# Nanobody edits against an excinuclease ABC C subunit domain protein

The target was the excinuclease ABC C subunit domain protein from Alphaproteobacteria.

Target sequence: MRNGKQMSYFVYILTNQRNGTLYVGVTNDIARRAWEHREGTGSQFTRKYGVHRLVYAETHDDAEQAIRREKALKEWKRDWKIELIEGANPEWNDLTETLNR

Starting nanobody (numbered sequentially): EVQLVESGGGLVQPGGSLTLSCAASGSISSTDTMAWYRQAPGKKRELVAGILTAVLKTYMDSVKGRFTISRDNAKNSVYLQMNSLRAEDTAVYYCAALLPSDDGPGKRYWGQGTLVTVSS

The predicted pose of the binder on its target:
Amino acid sequence: MRNGKQMSYFVYILTNQRNGTLYVGVTNDIARRAWEHREGTGSQFTRKYGVHRLVYAETHDDAEQAIRREKALKEWKRDWKIELIEGANPEWNDLTETLNR
Amino acid sequence: EVQLVESGGGLVQPGGSLTLSCAASGSISSTDTMAWYRQAPGKKRELVAGILTAVLKTYMDSVKGRFTISRDNAKNSVYLQMNSLRAEDTAVYYCAALLPSDDGPGKRYWGQGTLVTVSS
């Protein structure tokens, strides 16, 4: 699984719809994690509420930094999370749709 | 400080192709979000394409299948390949970088813009 290269870590936001319920997570494999959430094998919360559209992601080179960032984002007010999403993805597109291209 | 320099704009006939380039310098990571925006006369600036990670990309609906965003981390550059150009793609195209911040959504930096004109 792990290779000899530096690992990348991702802090991401899922939603169920535009302006919907937001879920913040962290992973070292965004493609696999996004697939797991869409298949219902990601988390109990995201499965229960259908929160599986990937609308934001950012990369960190350090696991501790990524975890601190995830914790910080979870405590952010909703408007800040929306501003983060819309700054790079104003249409709330599902970012996983370009993985198969 | 982040500096972005666009190039590659010009005049092209409908159906033609152009490649826009954006060279980034300064305090920018190869993993920061990069995007292309455009602004036509009398319209608001709109996102055309974005690359948030090495594999995650987004496109406005009207350019899907015609435009491709890509990144060359060794050159710290981002590109927009524009194919099957139409008159409505005429605009000034801007490169943008979004750098995350610990205490808010982060800062957005802009390049100077490069003009693309699609005309017979």
């Amino acid at each position: 699984m792990r290779n000899g290269k530096q690992m990348s870590y991702f802090v991401y936001i899922l939603t169920n719809q535009r302006n919907g319920t937001l879920y913040v997570g962290v992973t070292n494999d965004i493609a696999r994690r996004a697939w797991e959430h869409r298949e219902g094998t990601g988390s109990q919360f995201t499965r229960k509420y259908g929160v599986h559209r990937l609308v934001y992601a950012e990369t960190h080179d350090d696991a501790e930094q990524a975890i601190r960032r995830e914790k910080a984002l979870k405590e952010w007010k909703r408007d800040w999370k929306i501003e983060l999403i819309e700054g790079a993805n104003p249409e709330w597109n599902d970012l996983t749709e370009t993985l198969n291209r | 400080e982040v500096q972005l320099v666009e190039s590659g704009g010009g005049l092209v006939q409908p159906g033609g192709s152009l490649t826009l380039s954006c060279a980034a310098s300064g305090s920018i990571s190869s993993t920061d979000t990069m995007a292309w925006y455009r602004q036509a006369p009398g319209k608001k600036r709109e996102l055309v394409a974005g690359i948030l990670t090495a594999v995650l990309k987004t496109y406005m609906d009207s350019v899907k299948g015609r435009f491709t965003i890509s990144r060359d981390n060794a050159k710290n550059s981002v590109y927009l390949q524009m194919n099957s150009l139409r008159a409505e793609d005429t605009a000034v195209y801007y490169c943008a970088a979004l750098l995350p911040s610990d205490d808010g959504p982060g800062k957005r930096y802009w390049g100077q813009g490069t003009l693309v004109t699609v005309s017979s």

All structures and effects on binding are computational predictions, plausible perhaps, but never measured.

## 1. L56N/Y59F

In the binder's CDR2, L56 lay against target L54, L95 and L99, while Y59 contacted target T98 and hydrogen-bonded through its backbone to target N93. With L56N/Y59F, the modelled interface deteriorated sharply, and the starting design remained the current lead. No reliable pose emerged. A polar amide probably suited the leucine patch poorly, although the edits were not separated.

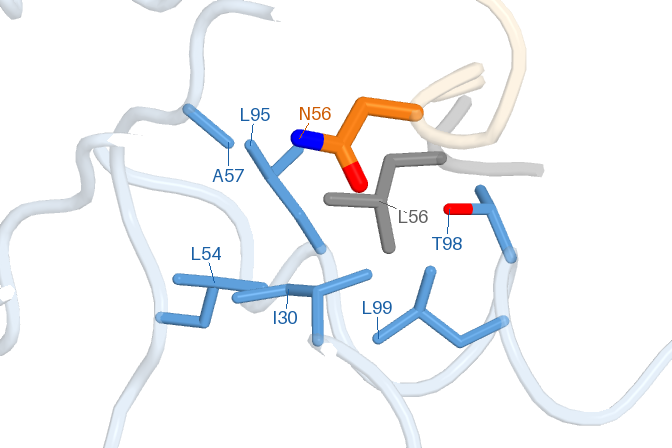
L56N near target L54, L95 and L99, with the old side chain gray, the new one orange and target residues blue. Throughout, dashed lines are the polar contacts of just the one model drawn; the description keeps to bonds found in a majority of the models.

## 2. V55E/P100I

This candidate changed CDR2 V55, which rested on target L99, and CDR3 P100, which grazed target E58 and R69. It outperformed the starting design in silico and became the current lead. I100 settled against target E58, E55 only skimmed target T98 and L99, and binder T58 lost contact with target L95. Isoleucine's added packing may have helped, but neither edit could be credited alone.

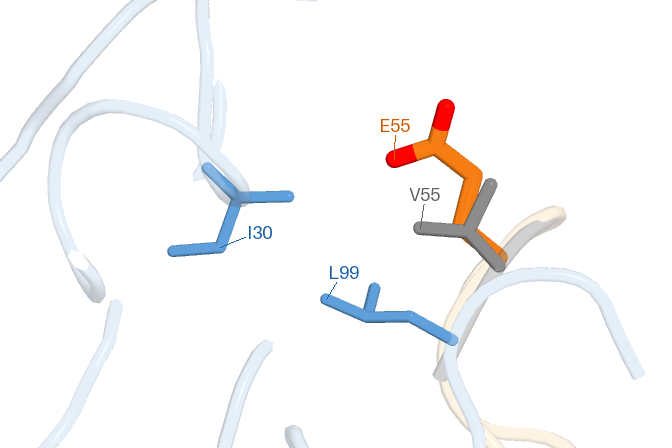
V55E beside target I30 and L99.

## 3. T31S

T31S removed a methyl group from a CDR1 residue that leaned on target T59. The modelled interface improved, and the edit was kept. S31 hydrogen-bonded to the backbone of target T59, while binder T33 and R108 gained contacts with target A88 and G87, respectively. The smaller side chain presumably positioned its hydroxyl more easily.

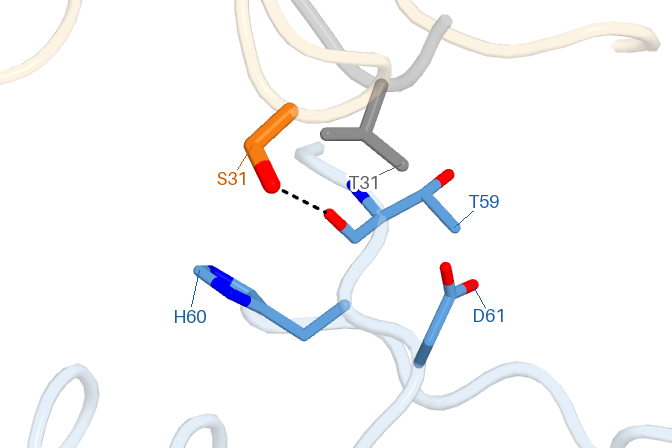
T31S with target T59, H60 and D61.

## 4. K57T

CDR2 K57, here changed to threonine, met target T98 through both packing and a backbone hydrogen bond. The candidate underperformed the current lead in silico. T57 kept the bond but lost the packing, suggesting that lysine's long aliphatic stem mattered more than the contacts binder S30 and T53 gained with target T59.

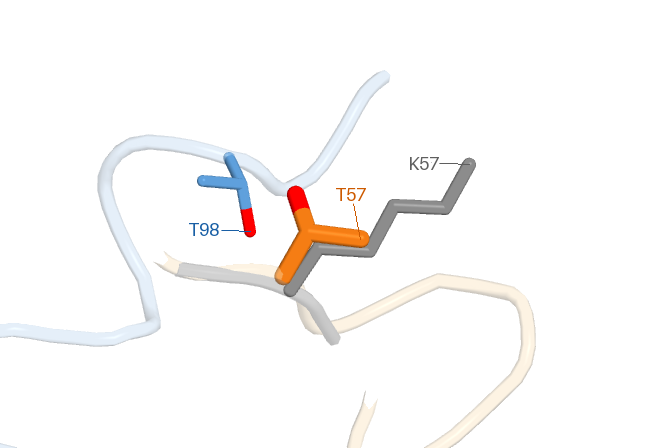
K57T next to target T98.

## 5. S30F/T53G

Before these edits, CDR1 S30 brushed target T59 and D61, and CDR2 T53 sat against target F10 and A57. The modelled interface deteriorated greatly. F30 reached target T59, but G53 made almost no contact. Binder L52 also lost target L95, and binder L56 lost target I30 and L54. Glycine may have loosened CDR2, though the bulky phenylalanine could have contributed.

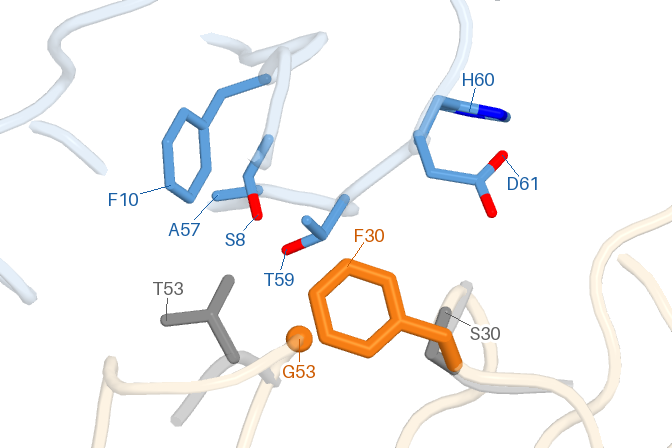
S30F/T53G among target F10, A57, T59 and D61.

## 6. D103H

Histidine replaced CDR3 D103, which had only glancing contact with target W80. The modelled interface was essentially unchanged, and the current lead stood. H103 was equally peripheral, which probably explained the tolerance.

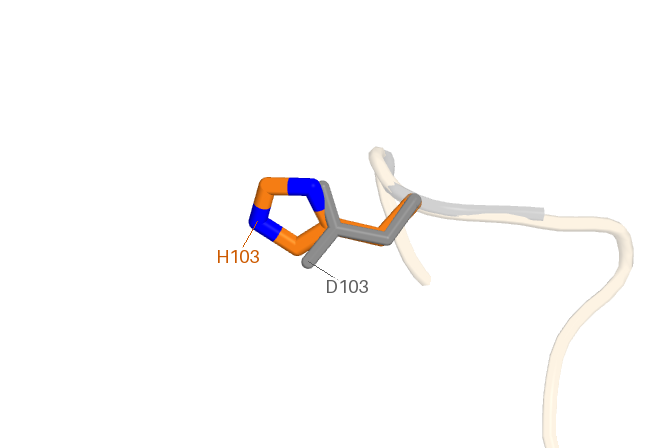
D103H, with no target residue near enough to draw.

## 7. L56E

L56E put a carboxylate where the CDR2 leucine nestled among target I30, L54, L95 and L99. This candidate underperformed severely in silico. It could not be placed confidently on the target, probably because burying a charge among aliphatic side chains is costly. The same need for hydrophobicity would fit the earlier candidate containing L56N.

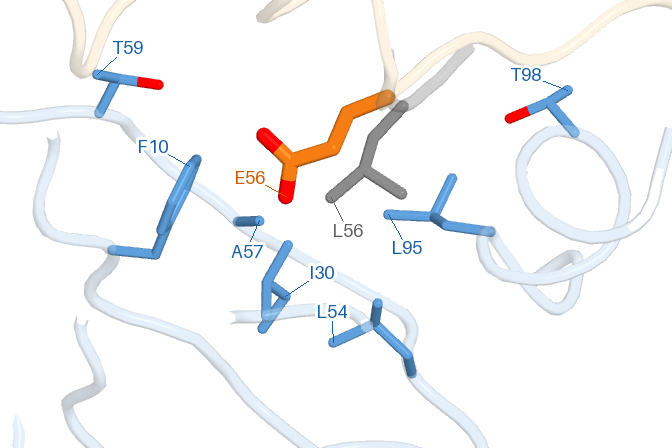
L56E overlaid on the earlier design's pose, with target I30, L54 and L95.

## 8. L52V

CDR2 L52, in contact with target Y56, A57, A88 and L95, was shortened to valine. A large deterioration of the modelled interface followed. Of those partners, V52 kept only A57. Binder T33, T53 and L56 lost target A88, A57 and L54, respectively, and new contacts from binder S30, E55 and L56 did not compensate. Hydrophobicity without leucine's reach was apparently insufficient.

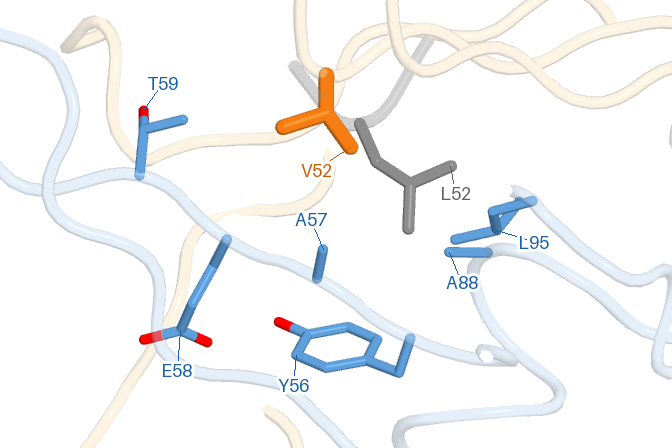
L52V with target Y56, A57, A88 and L95.

## 9. T58N

Asparagine replaced CDR2 T58, which hydrogen-bonded to target N93. The candidate outperformed the current lead in silico and succeeded it. N58 bonded to target N89, N93 and the backbone of A88, and lay against target L95, although binder R108 drew back from target G87. The longer amide, both donor and acceptor, seemed well matched to this polar loop and the helix end before it.

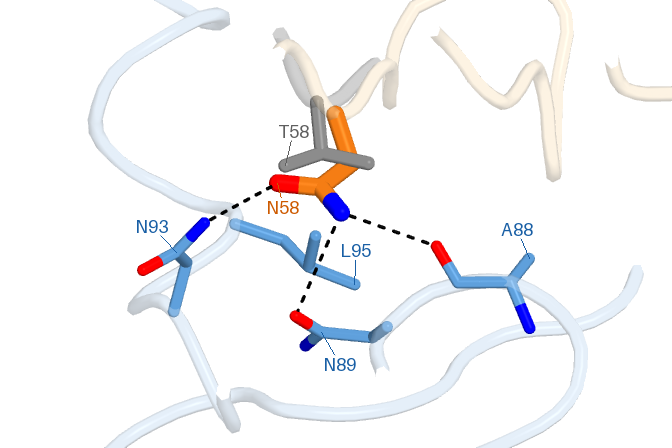
T58N with target A88, N89, N93 and L95.

## 10. S101R/R108Q

Both edits fell in CDR3, where S101 made a backbone hydrogen bond to target R69 and R108 grazed target G87. Performance in silico stayed about level, and neither was adopted. R101 and Q108 reproduced those contacts, consistent with a backbone bond and a marginal contact depending little on side chains.

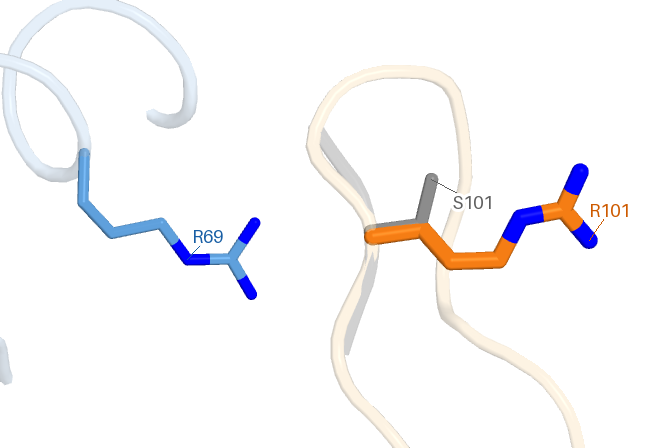
S101R beside target R69.

## 11. S31E

CDR1 S31, hydrogen-bonded to the backbone of target T59, became glutamate. The modelled interface deteriorated. E31 contacted target T59, H60 and D61 and bonded to the D61 backbone instead, but sat near that residue's negative charge. The binder's own D61 also approached target E91, and binder T53 lost a contact with target E58. Repulsion plausibly outweighed the added packing.

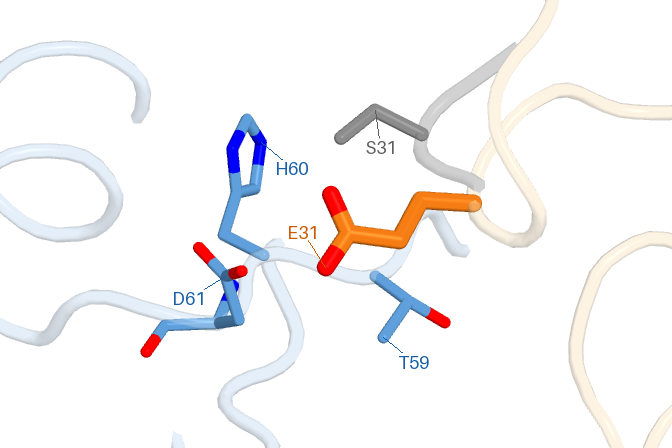
S31E with target T59, H60 and D61.

## 12. D102V

D102V altered a CDR3 residue that formed a salt bridge with target R69 and a backbone hydrogen bond with target W76. The candidate roughly matched the current lead in silico and was not retained. V102 scarcely reached either partner, so the contacts did not explain this tolerance.

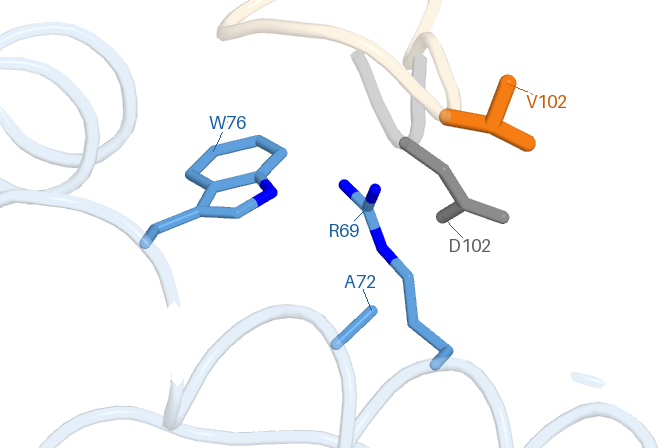
D102V near target R69, A72 and W76.

## 13. D102N

The same aspartate, linked to target R69 and W76, was next changed to asparagine. The modelled interface held steady, and D102 stayed. N102 hydrogen-bonded to target R69, touched target A72 and preserved the backbone bond to W76. Together with D102V, this suggested that the charge was dispensable.

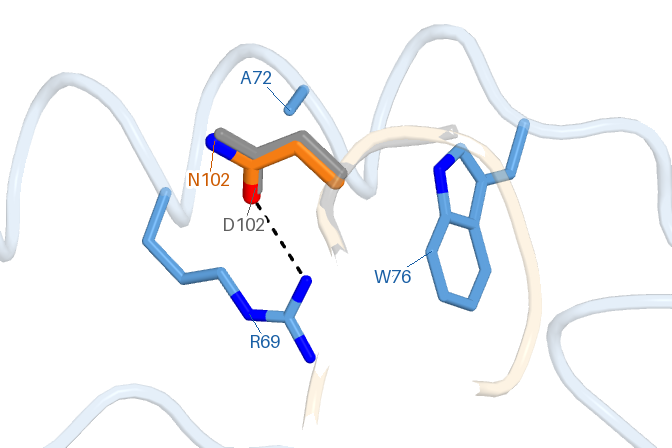
D102N near target R69, A72 and W76.

## 14. E55T

Threonine replaced CDR2 E55, whose backbone by now hydrogen-bonded to target T98. Little changed in silico, and the current lead was kept. T55 made the same bond, implying that glutamate's side chain was not specifically required.

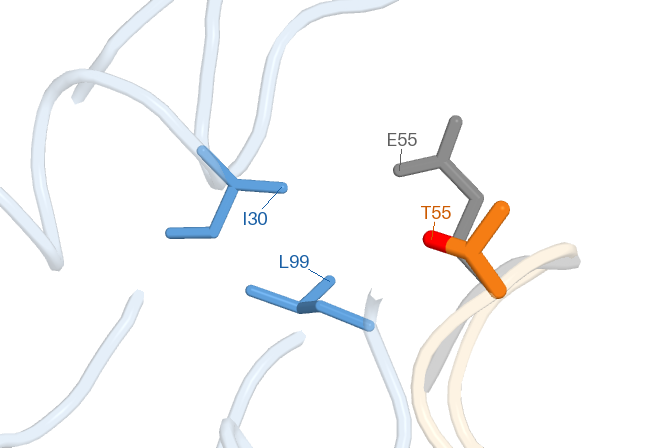
E55T beside target I30 and L99.

## 15. T53D

T53D introduced an acid where the CDR2 threonine touched target F10, A57 and E58. The candidate underperformed in silico. D53 contacted target F10 and T59, and binder S30 gained a backbone bond to T59. However, binder L56 and Y59 lost their packing with target L54 and T98, respectively, and binder D102 lost its bond to target W76. A carboxylate probably fitted poorly between an aromatic ring and another acid.

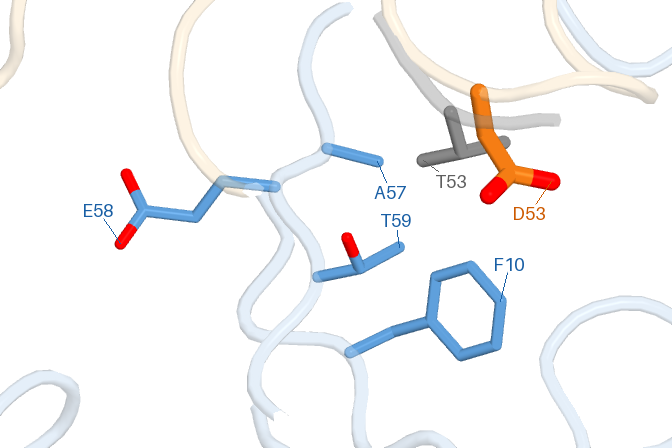
T53D with target F10, A57, E58 and T59.

## 16. I100R/R108D

These CDR3 edits replaced I100, which lay against target E58 and R69, and R108, which skimmed target G87. The modelled interface deteriorated drastically. No dependable pose was found, leaving the cause uncertain. R100 may have been repelled by target R69, or the charge reversal at 108 may have disturbed the loop.

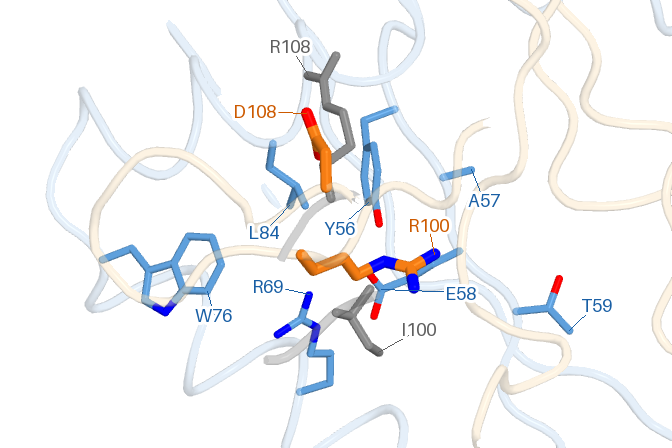
I100R/R108D overlaid on the earlier design's pose, with target E58, R69, W76 and L84.

## 17. T53V

T53V swapped a hydroxyl for a methyl group on the CDR2 residue contacting target F10, A57 and E58. It underperformed the current lead in silico by a wide margin. V53 traded target A57 for T59, binder S31 lost its bond to the T59 backbone, and binder L56 lost target I30. Threonine's hydroxyl may have helped position the loops, although it showed no hydrogen bond to the target.

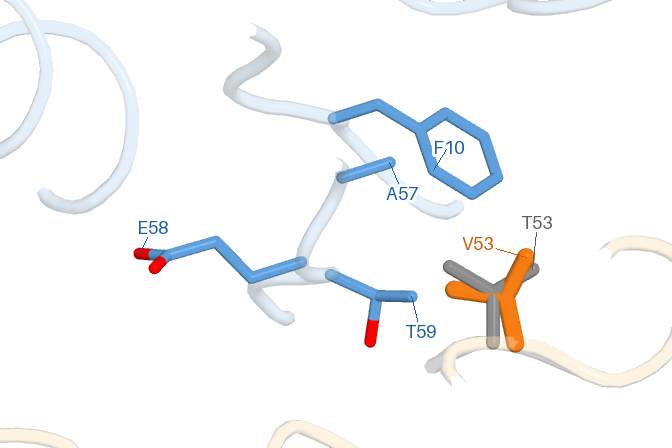
T53V with target F10, A57, E58 and T59.

## Final design and target preferences

The best design carried T31S/V55E/T58N/P100I. It far outperformed the starting nanobody in silico, and its interface was predicted with confidence.

Final sequence: EVQLVESGGGLVQPGGSLTLSCAASGSISSSDTMAWYRQAPGKKRELVAGILTAELKNYMDSVKGRFTISRDNAKNSVYLQMNSLRAEDTAVYYCAALLISDDGPGKRYWGQGTLVTVSS

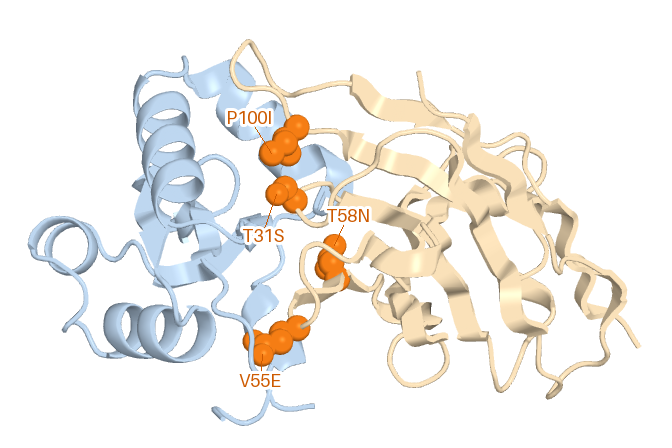
The final complex, with the target pale blue, the binder pale orange and side chains differing from the start as orange spheres.

The predictions favored an interface centered on CDR2. Binder position 52 called for leucine's reach across target Y56, A57, A88 and L95, and position 56 for a hydrophobic side chain among target I30, L54, L95 and L99. Around them, the preferred residues were threonine at 53 against target F10, lysine at 57 along target T98, and asparagine at 58 bonding to target A88, N89 and N93.

Outside CDR2, the predictions favored a small hydroxyl at binder position 31, facing the target T59 backbone. Isoleucine at 100 fitted against target E58 and R69, though its benefit was never isolated. Binder Y37, L47, L98 and P105 also contacted the target but went untested, while positions 55 and 101 to 103 tolerated substitution.

The predictions disfavored burying polar groups in the leucine patch, shortening binder L52 or K57, replacing binder T53 even with similarly shaped valine, and placing an acid beside target D61.